# Redesigning a minibinder against an archaeal hydrogenase chaperone

The target was an archaeal hydrogenase formation chaperone of the HypC/HybG/HupF family, or possibly one domain of it: MKQINAKHLTPHDSGKRIMEQMTPEQYFLRYSFPCAHVLLEMGSIDEKKFEELRQNVLNNKQMDRGELMIIFPSAFRRISEVATKMKKDIWDLDVIKKYFFEQHNDYIEKRDGNYKQFGSHFCDFCKVYKGKVIGKEEDILIVQYGERVRNVLSDILPDAEIGDDVTIHQGFAVEKLE

The starting design was a 77-residue minibinder: MTKEQIKRMLKFLKKEAENKTDLEPFYVDYLQIGKDLWVFVEDGVLRVNDKGKTFDYNDDEERIKAIDELLKKLEEL

Structure prediction before any mutation:
């Protein structure tokens, strides 16, 4: 099928933003949830907490800011640096988006903090990429990003279908892009 | 990923290896199975790292057998 004409699919709202979909807390959890597997493997959270986080992503449930900062301390140290440069609050949605879409991969590439303990394959696996779904089998999506292809779970993005533009992070499709 | 999610991903990788999809240009896959156990597929080579030791498999039957061994090890974790 040909691509839909994009003249009605403009870039992000350039003027007044209407917060209709996700709070900063919900957005943060969606993008950080794939990292919860590392926390589970390290014993920082148990399987019950991991499943709770997964359900909170799926149900767009509001989580406490303090709790998120305790669970994901390295992410918030980095977000604080981004917020300082932008002269904005760490919970400003623009700061969180800038972190995940523009700065996150640079932190990984520089082996910032906790990334220095991991090998190059895992670090590359942790990067956020934009891609296109080119195949689907049950809850597994085949996603093309750049010249590469990766299999990811649709676990937190069950509505993704072939032809959709998505972001991927570790083994998960995270957000459907417009 | 949970243990069950890793199992599903390994079974899918096995299906891809049976169909030789994992040999296609630009195919790249990475899966962490345990703390010191992971698999990486690129350029027609399936590489397993187990406690710092690497094992490369590029034959059709060897790649599939390697994935079966990973599934077995996952059940032991």
């Amino acid at each position: 099928m040909k691509q839909i004409n994009a003249k009605h699919l403009t870039p992000h709202d350039s003027g007044k933003r209407i917060m209709e979909q996700m709070t900063p807390e919900q957005y943060f959890l969606r993008y950080s949830f794939p990292c919860a597997h590392v926390l589970l493997e390290m014993g920082s959270i148990d399987e019950k907490k991991f499943e709770e986080l997964r359900q909170n992503v799926l149900n767009n449930k509001q989580m406490d800011r303090g709790e998120l900062m305790i669970i994901f301390p390295s992410a918030f140290r980095r977000i604080s640096e981004v917020a300082t440069k932008m002269k904005k609050d760490i919970w400003d949605l623009d700061v969180i988006k800038k972190y995940f879409f523009e700065q996150h991969n640079d932190y990984i590439e520089k082996r910032d903090g906790n990334y220095k303990q991991f090998g190059s394959h895992f670090c590359d696996f942790c990067k956020v990429y934009k891609g296109k779904v080119i195949g689907k089998e049950e809850d597994i999506l085949i996603v093309q990003y750049g010249e590469r292809v990766r299999n990811v779970l649709s676990d937190i993005l069950p509505d993704a279908e072939i032809g959709d533009d998505v972001t991927i992070h570790q083994g998960f499709a995270v957000e459907k892009l417009e | 990923m949970t243990k069950e999610q890793i199992k599903r991903m390994l079974k899918f990788l096995k299906k891809e290896a049976e169909n030789k999809t994992d040999l296609e240009p630009f195919y790249v896959d990475y899966l962490q199975i345990g703390k010191d156990l992971w698999v990486f597929v690129e350029d027609g080579v399936l590489r397993v790292n187990d406690k710092g030791k690497t094992f490369d498999y590029n034959d059709d039957e060897e790649r599939i057998k390697a994935i079966d061994e990973l599934l077995k090890k996952l059940e032991e974790l």

The site combined target strands, carrying I140, I142 and the stretch from R148 to L153, with a helical patch of H121, F122 and F125. The binder's first helix laid M9 and F12 against the strands, while its R8 and K15 formed salt bridges with target D139 and E137. In a binder loop, F26 and V28 made backbone-to-backbone hydrogen bonds with target V149, and the binder's Y30 and F40 covered the helical patch.

Nothing here was measured: the structures and the effects on binding are a prediction model's guesses, presumably reasonable ones. A script chose the changes, and each variant was built on and compared with the best design so far, the incumbent. Changed residues always belong to the binder, and residues numbered above 100 to the target.

## F12→Y + Q32→K + F40→G

F12, in the first helix, rested against target E137, I140, I142 and N151. On the binder's strands, Q32 had no stable contact and F40 touched H121. Bearing these substitutions, the binder was predicted to bind far less strongly, and the starting design stayed.

Y12 lost I142, K32 reached target E41, and binder E16 lost its hydrogen bond to N151. Glycine at 40 gave up the H121 contact and may have loosened its strand, though no single change could be blamed.

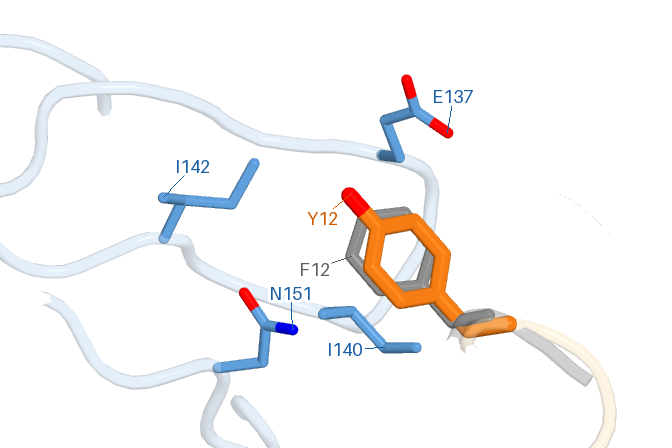
F12→Y beside target E137, I140, I142 and N151, with the old side chain in gray, the new one in orange and target residues in blue. Only one of the repeated predictions is pictured each time, with dashes for its possible hydrogen bonds; a bond that most other predictions lack is treated as absent in the text.

## F12→H

The same phenylalanine, lying across I140 and I142, was next changed alone. With F12→H, the predicted affinity stayed about where it was, and the incumbent was kept.

Histidine held on to E137, I140 and N151, let go of I142 and added a hydrogen bond to N151. Nearby, binder Y27 lost its bond to N151 while binder D29 gained one to that residue's backbone. The polar gains may have offset the losses.

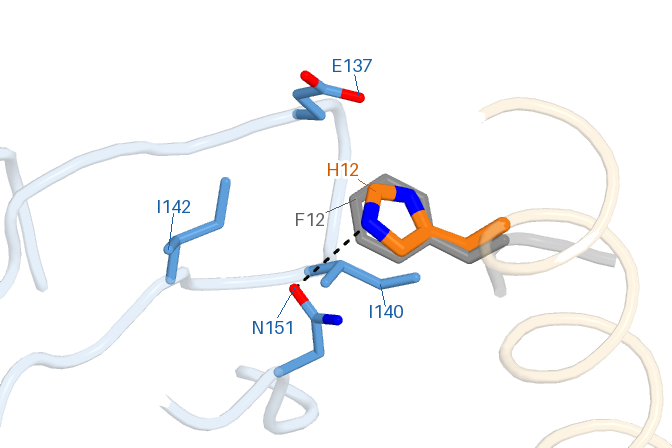
F12→H among target E137, I140, I142 and N151.

## Q5→S + Y57→F

Q5, early in the first helix, lay against target L153 and hydrogen-bonded to D155. Y57, in the fourth strand, had no lasting contact. Introduced into this binder, the pair was a predicted setback for binding and was dropped.

Serine only grazed L153 and D155, and binder M1 lost target G171, although binder R8 gained a salt bridge to D155. Serine was probably too short to do the glutamine's job, but an indirect effect of F57 could not be excluded.

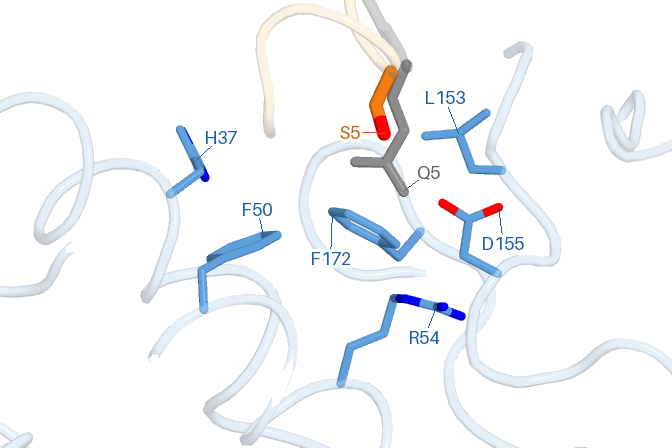
Q5→S with surrounding target residues, including L153, D155 and F172.

## Y27→K + W38→V

Y27, in the loop along the target strand, hydrogen-bonded to N151, while W38 in the second strand only brushed H121. With these changes, modelled binding improved, and the variant became the incumbent.

K27 kept the N151 bond and also lay against V149, as suits a side chain with a hydrocarbon stem and a polar tip. V38 made no stable contact. Binder D29 gained a hydrogen bond to the N151 backbone, and binder E42 one to H121. The loop may have settled into a better fit, though neither change was tested alone.

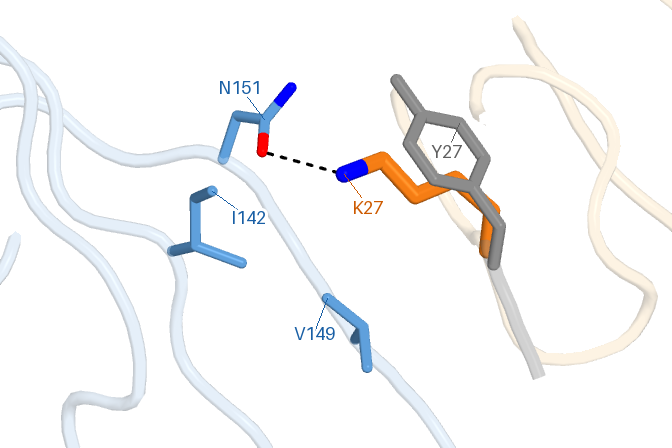
Y27→K near target I142, V149 and N151.

## L23→Y

L23 sat in the loop after the first helix, without a consistent target contact. The predicted effect of L23→Y on binding, judged against the incumbent, was an improvement, and it was carried forward.

The tyrosine had no stable contact in this structure either, so the contacts did not explain the gain.

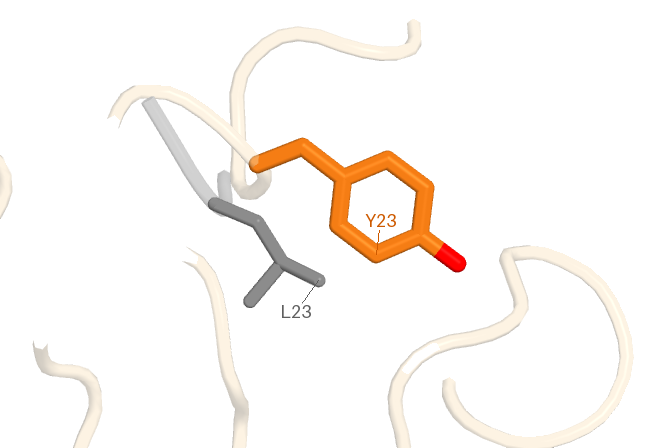
L23→Y, with no target residue close enough to be drawn.

## E16→Q

E16, in the first helix, hydrogen-bonded to target N151. Bearing the E16→Q substitution, the binder was expected to bind with about unchanged strength, so glutamate stayed.

Glutamine made the same bond. The two side chains share their length and shape, which suggested that reach and hydrogen bonding mattered more here than charge.

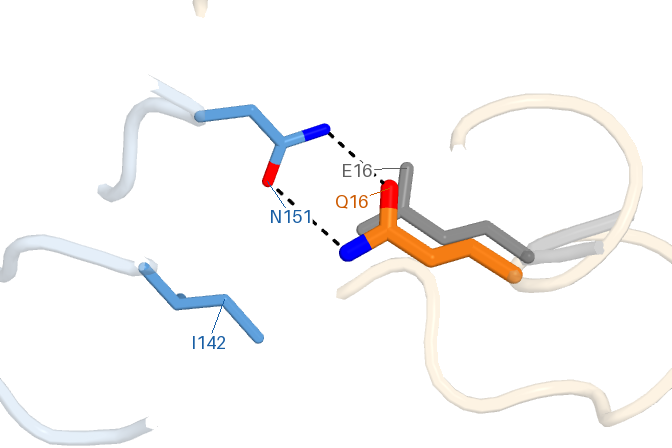
E16→Q beside target I142 and N151.

## F12→Y + F26→Q + Y30→L

F12 covered the patch around I140 and I142, F26 bonded to V149 through its backbone, and Y30 in the first strand rested on F122 and F125. With these changes, the computed affinity fell, and the incumbent stood.

Y12 kept the phenylalanine's contacts. Q26 kept the backbone bond and also touched R148 and V149, while L30 met H121, F122 and F125. The contacts gave no clear reason for the decline, though losing the aromatic rings at 26 and 30 may have made the packing poorer.

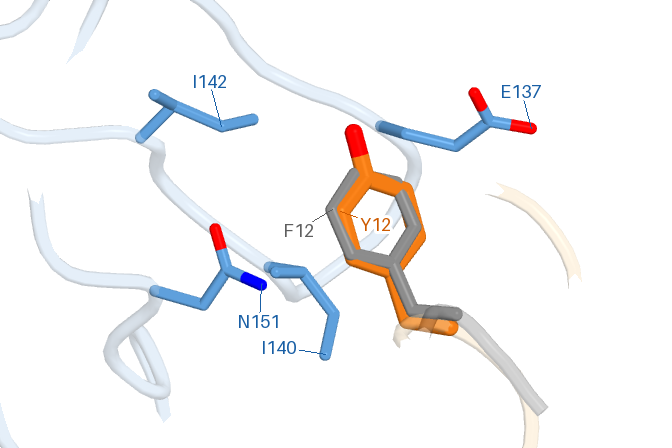
F12→Y against target E137, I140, I142 and N151.

## K27→R

K27 lay along target V149 and hydrogen-bonded to N151. Introduced into this binder, K27→R was a large setback for predicted binding, and lysine was retained.

Arginine scarcely reached either residue. Positive charge alone was thus not enough, and its broad, flat tip probably fitted less well than lysine's small amine.

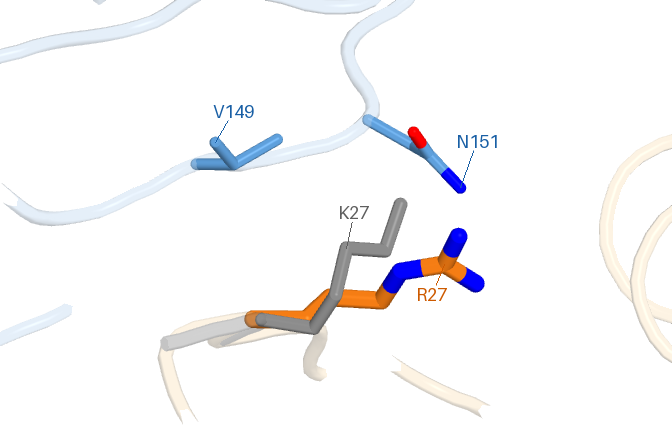
K27→R next to target V149 and N151.

## A17→T + V38→Y + F40→Y

Neither A17 in the first helix nor V38 in the second strand had a stable target contact, while F40 leaned on H121. When all three were changed, predicted binding improved, and this variant took over as the incumbent.

Y40 still leaned on H121, and T17 and Y38 made no lasting contact, leaving the gain unexplained at those positions. Tyrosine might suit an exposed strand face, but the credit could not be divided. In this incumbent, binder Y23 lay against I142 and V149, while K27 touched V149 without its N151 bond.

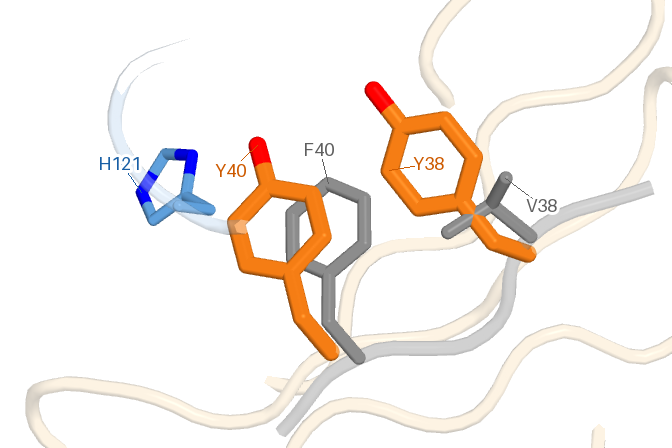
F40→Y and V38→Y with target H121.

## M1→T + Y23→F + D29→H

At the binder's N terminus, M1 nestled against target L153, G171 and F172. Y23 touched I142 and V149, and D29 in the first strand bonded to the N151 backbone. The modelled effect on binding, judged against the incumbent, was a large reduction, and the changes were discarded.

T1 left its patch and only skimmed target E47 and E51. F23 had no stable contact and H29 hardly met N151, although K27 regained its bond there. Weakening several separate footholds together probably accounted for the drop.

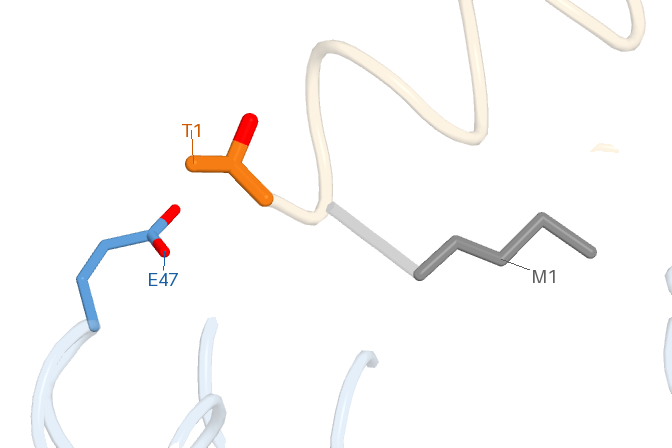
M1→T near target E47, with the old binder laid onto the new pose.

## E16→R + Y30→M + E42→K

E16 hydrogen-bonded to N151, Y30 covered H121, F122 and F125, and E42 in the second strand bonded to H121. Bearing these substitutions, the binder was predicted to bind much less strongly, and the incumbent remained.

The glutamates' hydrogen bonds vanished and M30 missed F122. The binder also shifted on the target, losing Y23's packing and the F26 backbone bond to V149, and bringing its D29 near the likewise negative D124. The charge reversals may have helped unseat it, but their effect could not be separated from that of methionine.

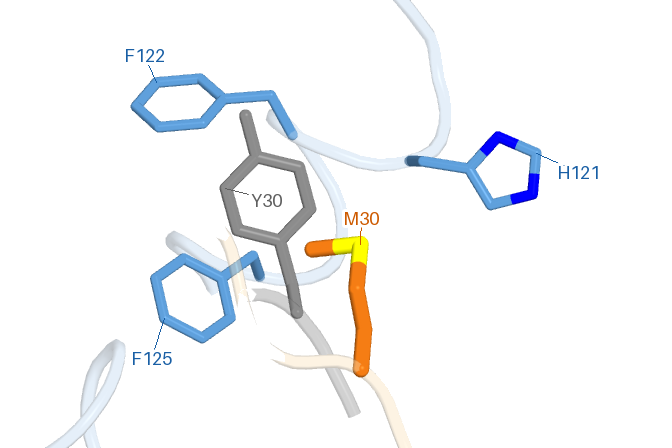
Y30→M against target H121, F122 and F125.

## Y30→P + K35→P

Y30 spanned the target's helical patch, while K35, in a loop, had no consistent contact in the incumbent. With both prolines, the predicted affinity fell sharply, and neither was kept.

P30 touched only H121. Binder F26 found new packing but lost its backbone bond to V149, while K27 came off V149 and V28 off R148. Proline lacks a backbone NH and usually suits strands poorly, so it may have distorted the neighbouring loop as well as removing a ring.

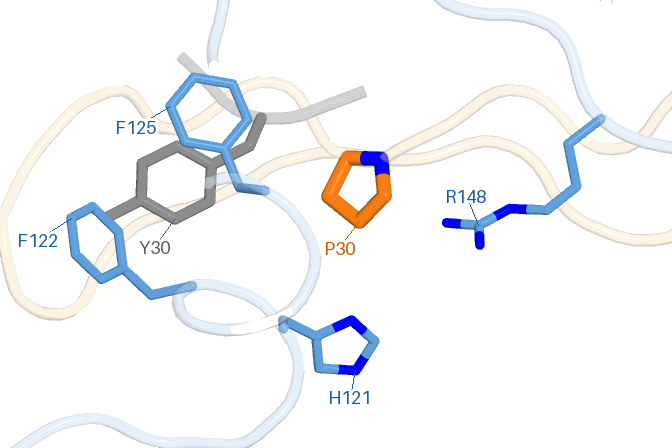
Y30→P with target H121, F122, F125 and R148.

## Y23→E + E42→H

Y23 rested on target I142 and V149, and E42 hydrogen-bonded to H121. Introduced together, these changes were a major setback for computed binding and were left behind.

Neither new residue held a contact, and the F26 backbone bond was lost. New links from binder D29 to Y145 and R148 apparently did not compensate. Charged glutamate was likely a poor partner for the hydrophobic I142 and V149, though the lost H121 bond may also have mattered.

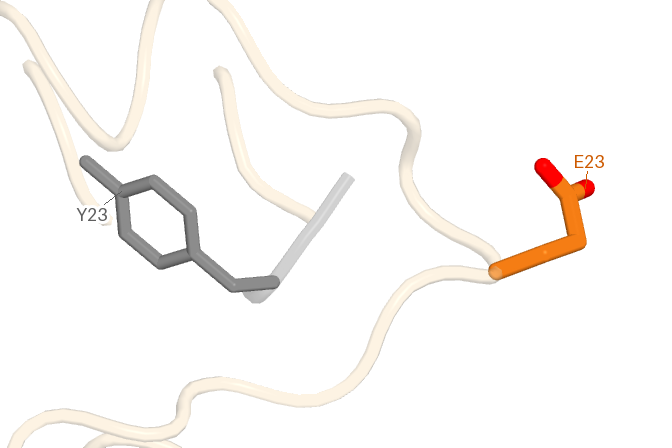
Y23→E, with the old binder laid onto the new pose and no target residue near enough to be drawn.

## K27→F

K27 touched V149 from between the loop residues that bonded to the target's backbone. With phenylalanine in its place, predicted binding suffered badly, so lysine stayed.

F27 still touched V149, but the hydrogen bonds from binder F26 to V149 and binder D29 to N151 disappeared. The rigid ring may have pulled the loop out of line. The starting design had held the F26 bond with tyrosine here, so the cost of a ring probably depended on its surroundings.

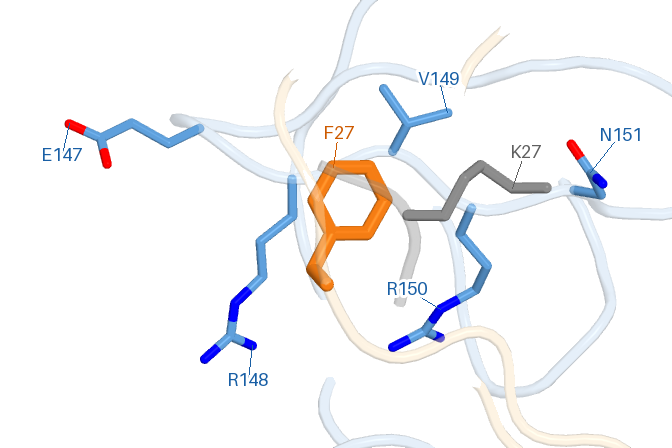
K27→F along target E147, R148, V149, R150 and N151.

## Y23→I + V28→W

Y23 lay on I142 and V149, while V28 touched R148 and bonded to the V149 backbone. The predicted effect on binding, judged against the incumbent, was roughly neutral, and the incumbent was kept.

I23 only grazed the tyrosine's partners. W28 preserved the backbone bond and spread over H121, D124, F125, R148 and R150. A gain at 28 may have cancelled a loss at 23, or both may have mattered little.

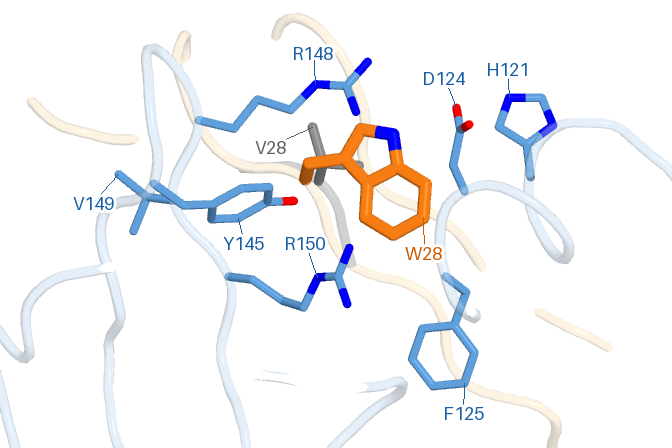
V28→W amid target residues including H121, D124, F125, R148 and R150.

## E16→H

E16 reached from the first helix to hydrogen-bond with N151. Bearing the E16→H substitution, the binder was predicted to bind far less strongly, and glutamate was retained.

Histidine bonded to E137 instead. Binder K15 stopped packing against E137, Y23 lost V149, the F26 backbone bond broke, and D29 moved near D124, Y145 and R148. Since glutamine had kept the N151 bond and been tolerated, that bond plausibly helped hold the binder in position.

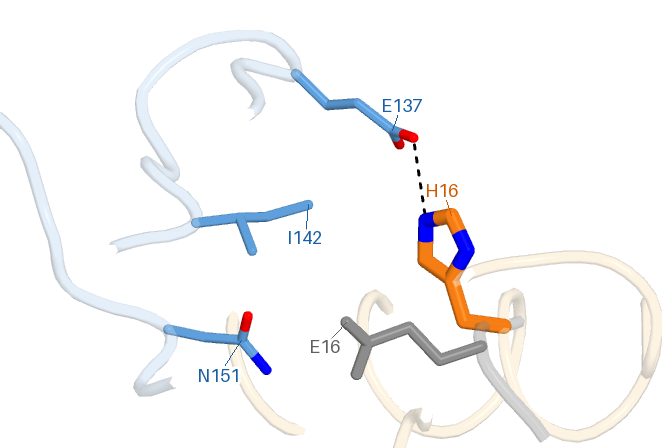
E16→H beside target E137, I142 and N151.

## The final design

The best design carried A17→T + L23→Y + Y27→K + W38→Y + F40→Y, with position 38 having passed through valine. It was predicted to bind far better than the start, with a confidently modelled interface.

Its sequence was: MTKEQIKRMLKFLKKETENKTDYEPFKVDYLQIGKDLYVYVEDGVLRVNDKGKTFDYNDDEERIKAIDELLKKLEEL

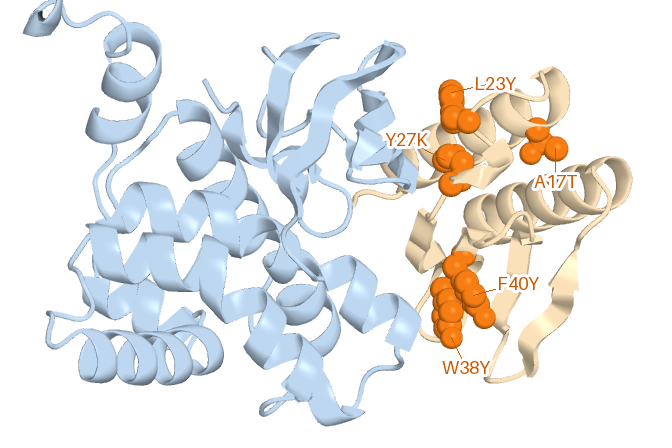
The whole final complex, with the target in pale blue, the binder in pale orange and side chains that differ from the start as orange spheres.

## What this target wants from a binder

Against the target's strands, the predictions favored a hydrophobic face made of binder M1, M9 and F12, edged by Q5 and by positive R8 and K15 opposite D139 and E137. M9, R8 and K15 were never varied, and histidine was tolerated at 12. Position 16 did best with glutamate or glutamine reaching N151.

In the loop, they favored backbone bonds from 26 and 28 to V149, lysine at 27, tyrosine at 23, and aspartate at 29 bonding to the N151 backbone. Position 28 had room for tryptophan, with no demonstrated gain. Over the helical patch, the favored design placed tyrosines at 30 and 40 and glutamate at 42, although these positions were only changed alongside others.

The predictions argued against histidine at 16 and arginine or phenylalanine at 27. Less directly, they disfavored shortening residues 1 and 5, reversing the charges at 16 and 42, placing glutamate at 23, and putting glycine or proline in the contacting strands. Most consistently, they favored leaving the loop's backbone pairing intact: every variant that lost the bond from binder F26 to target V149 was predicted to bind far worse.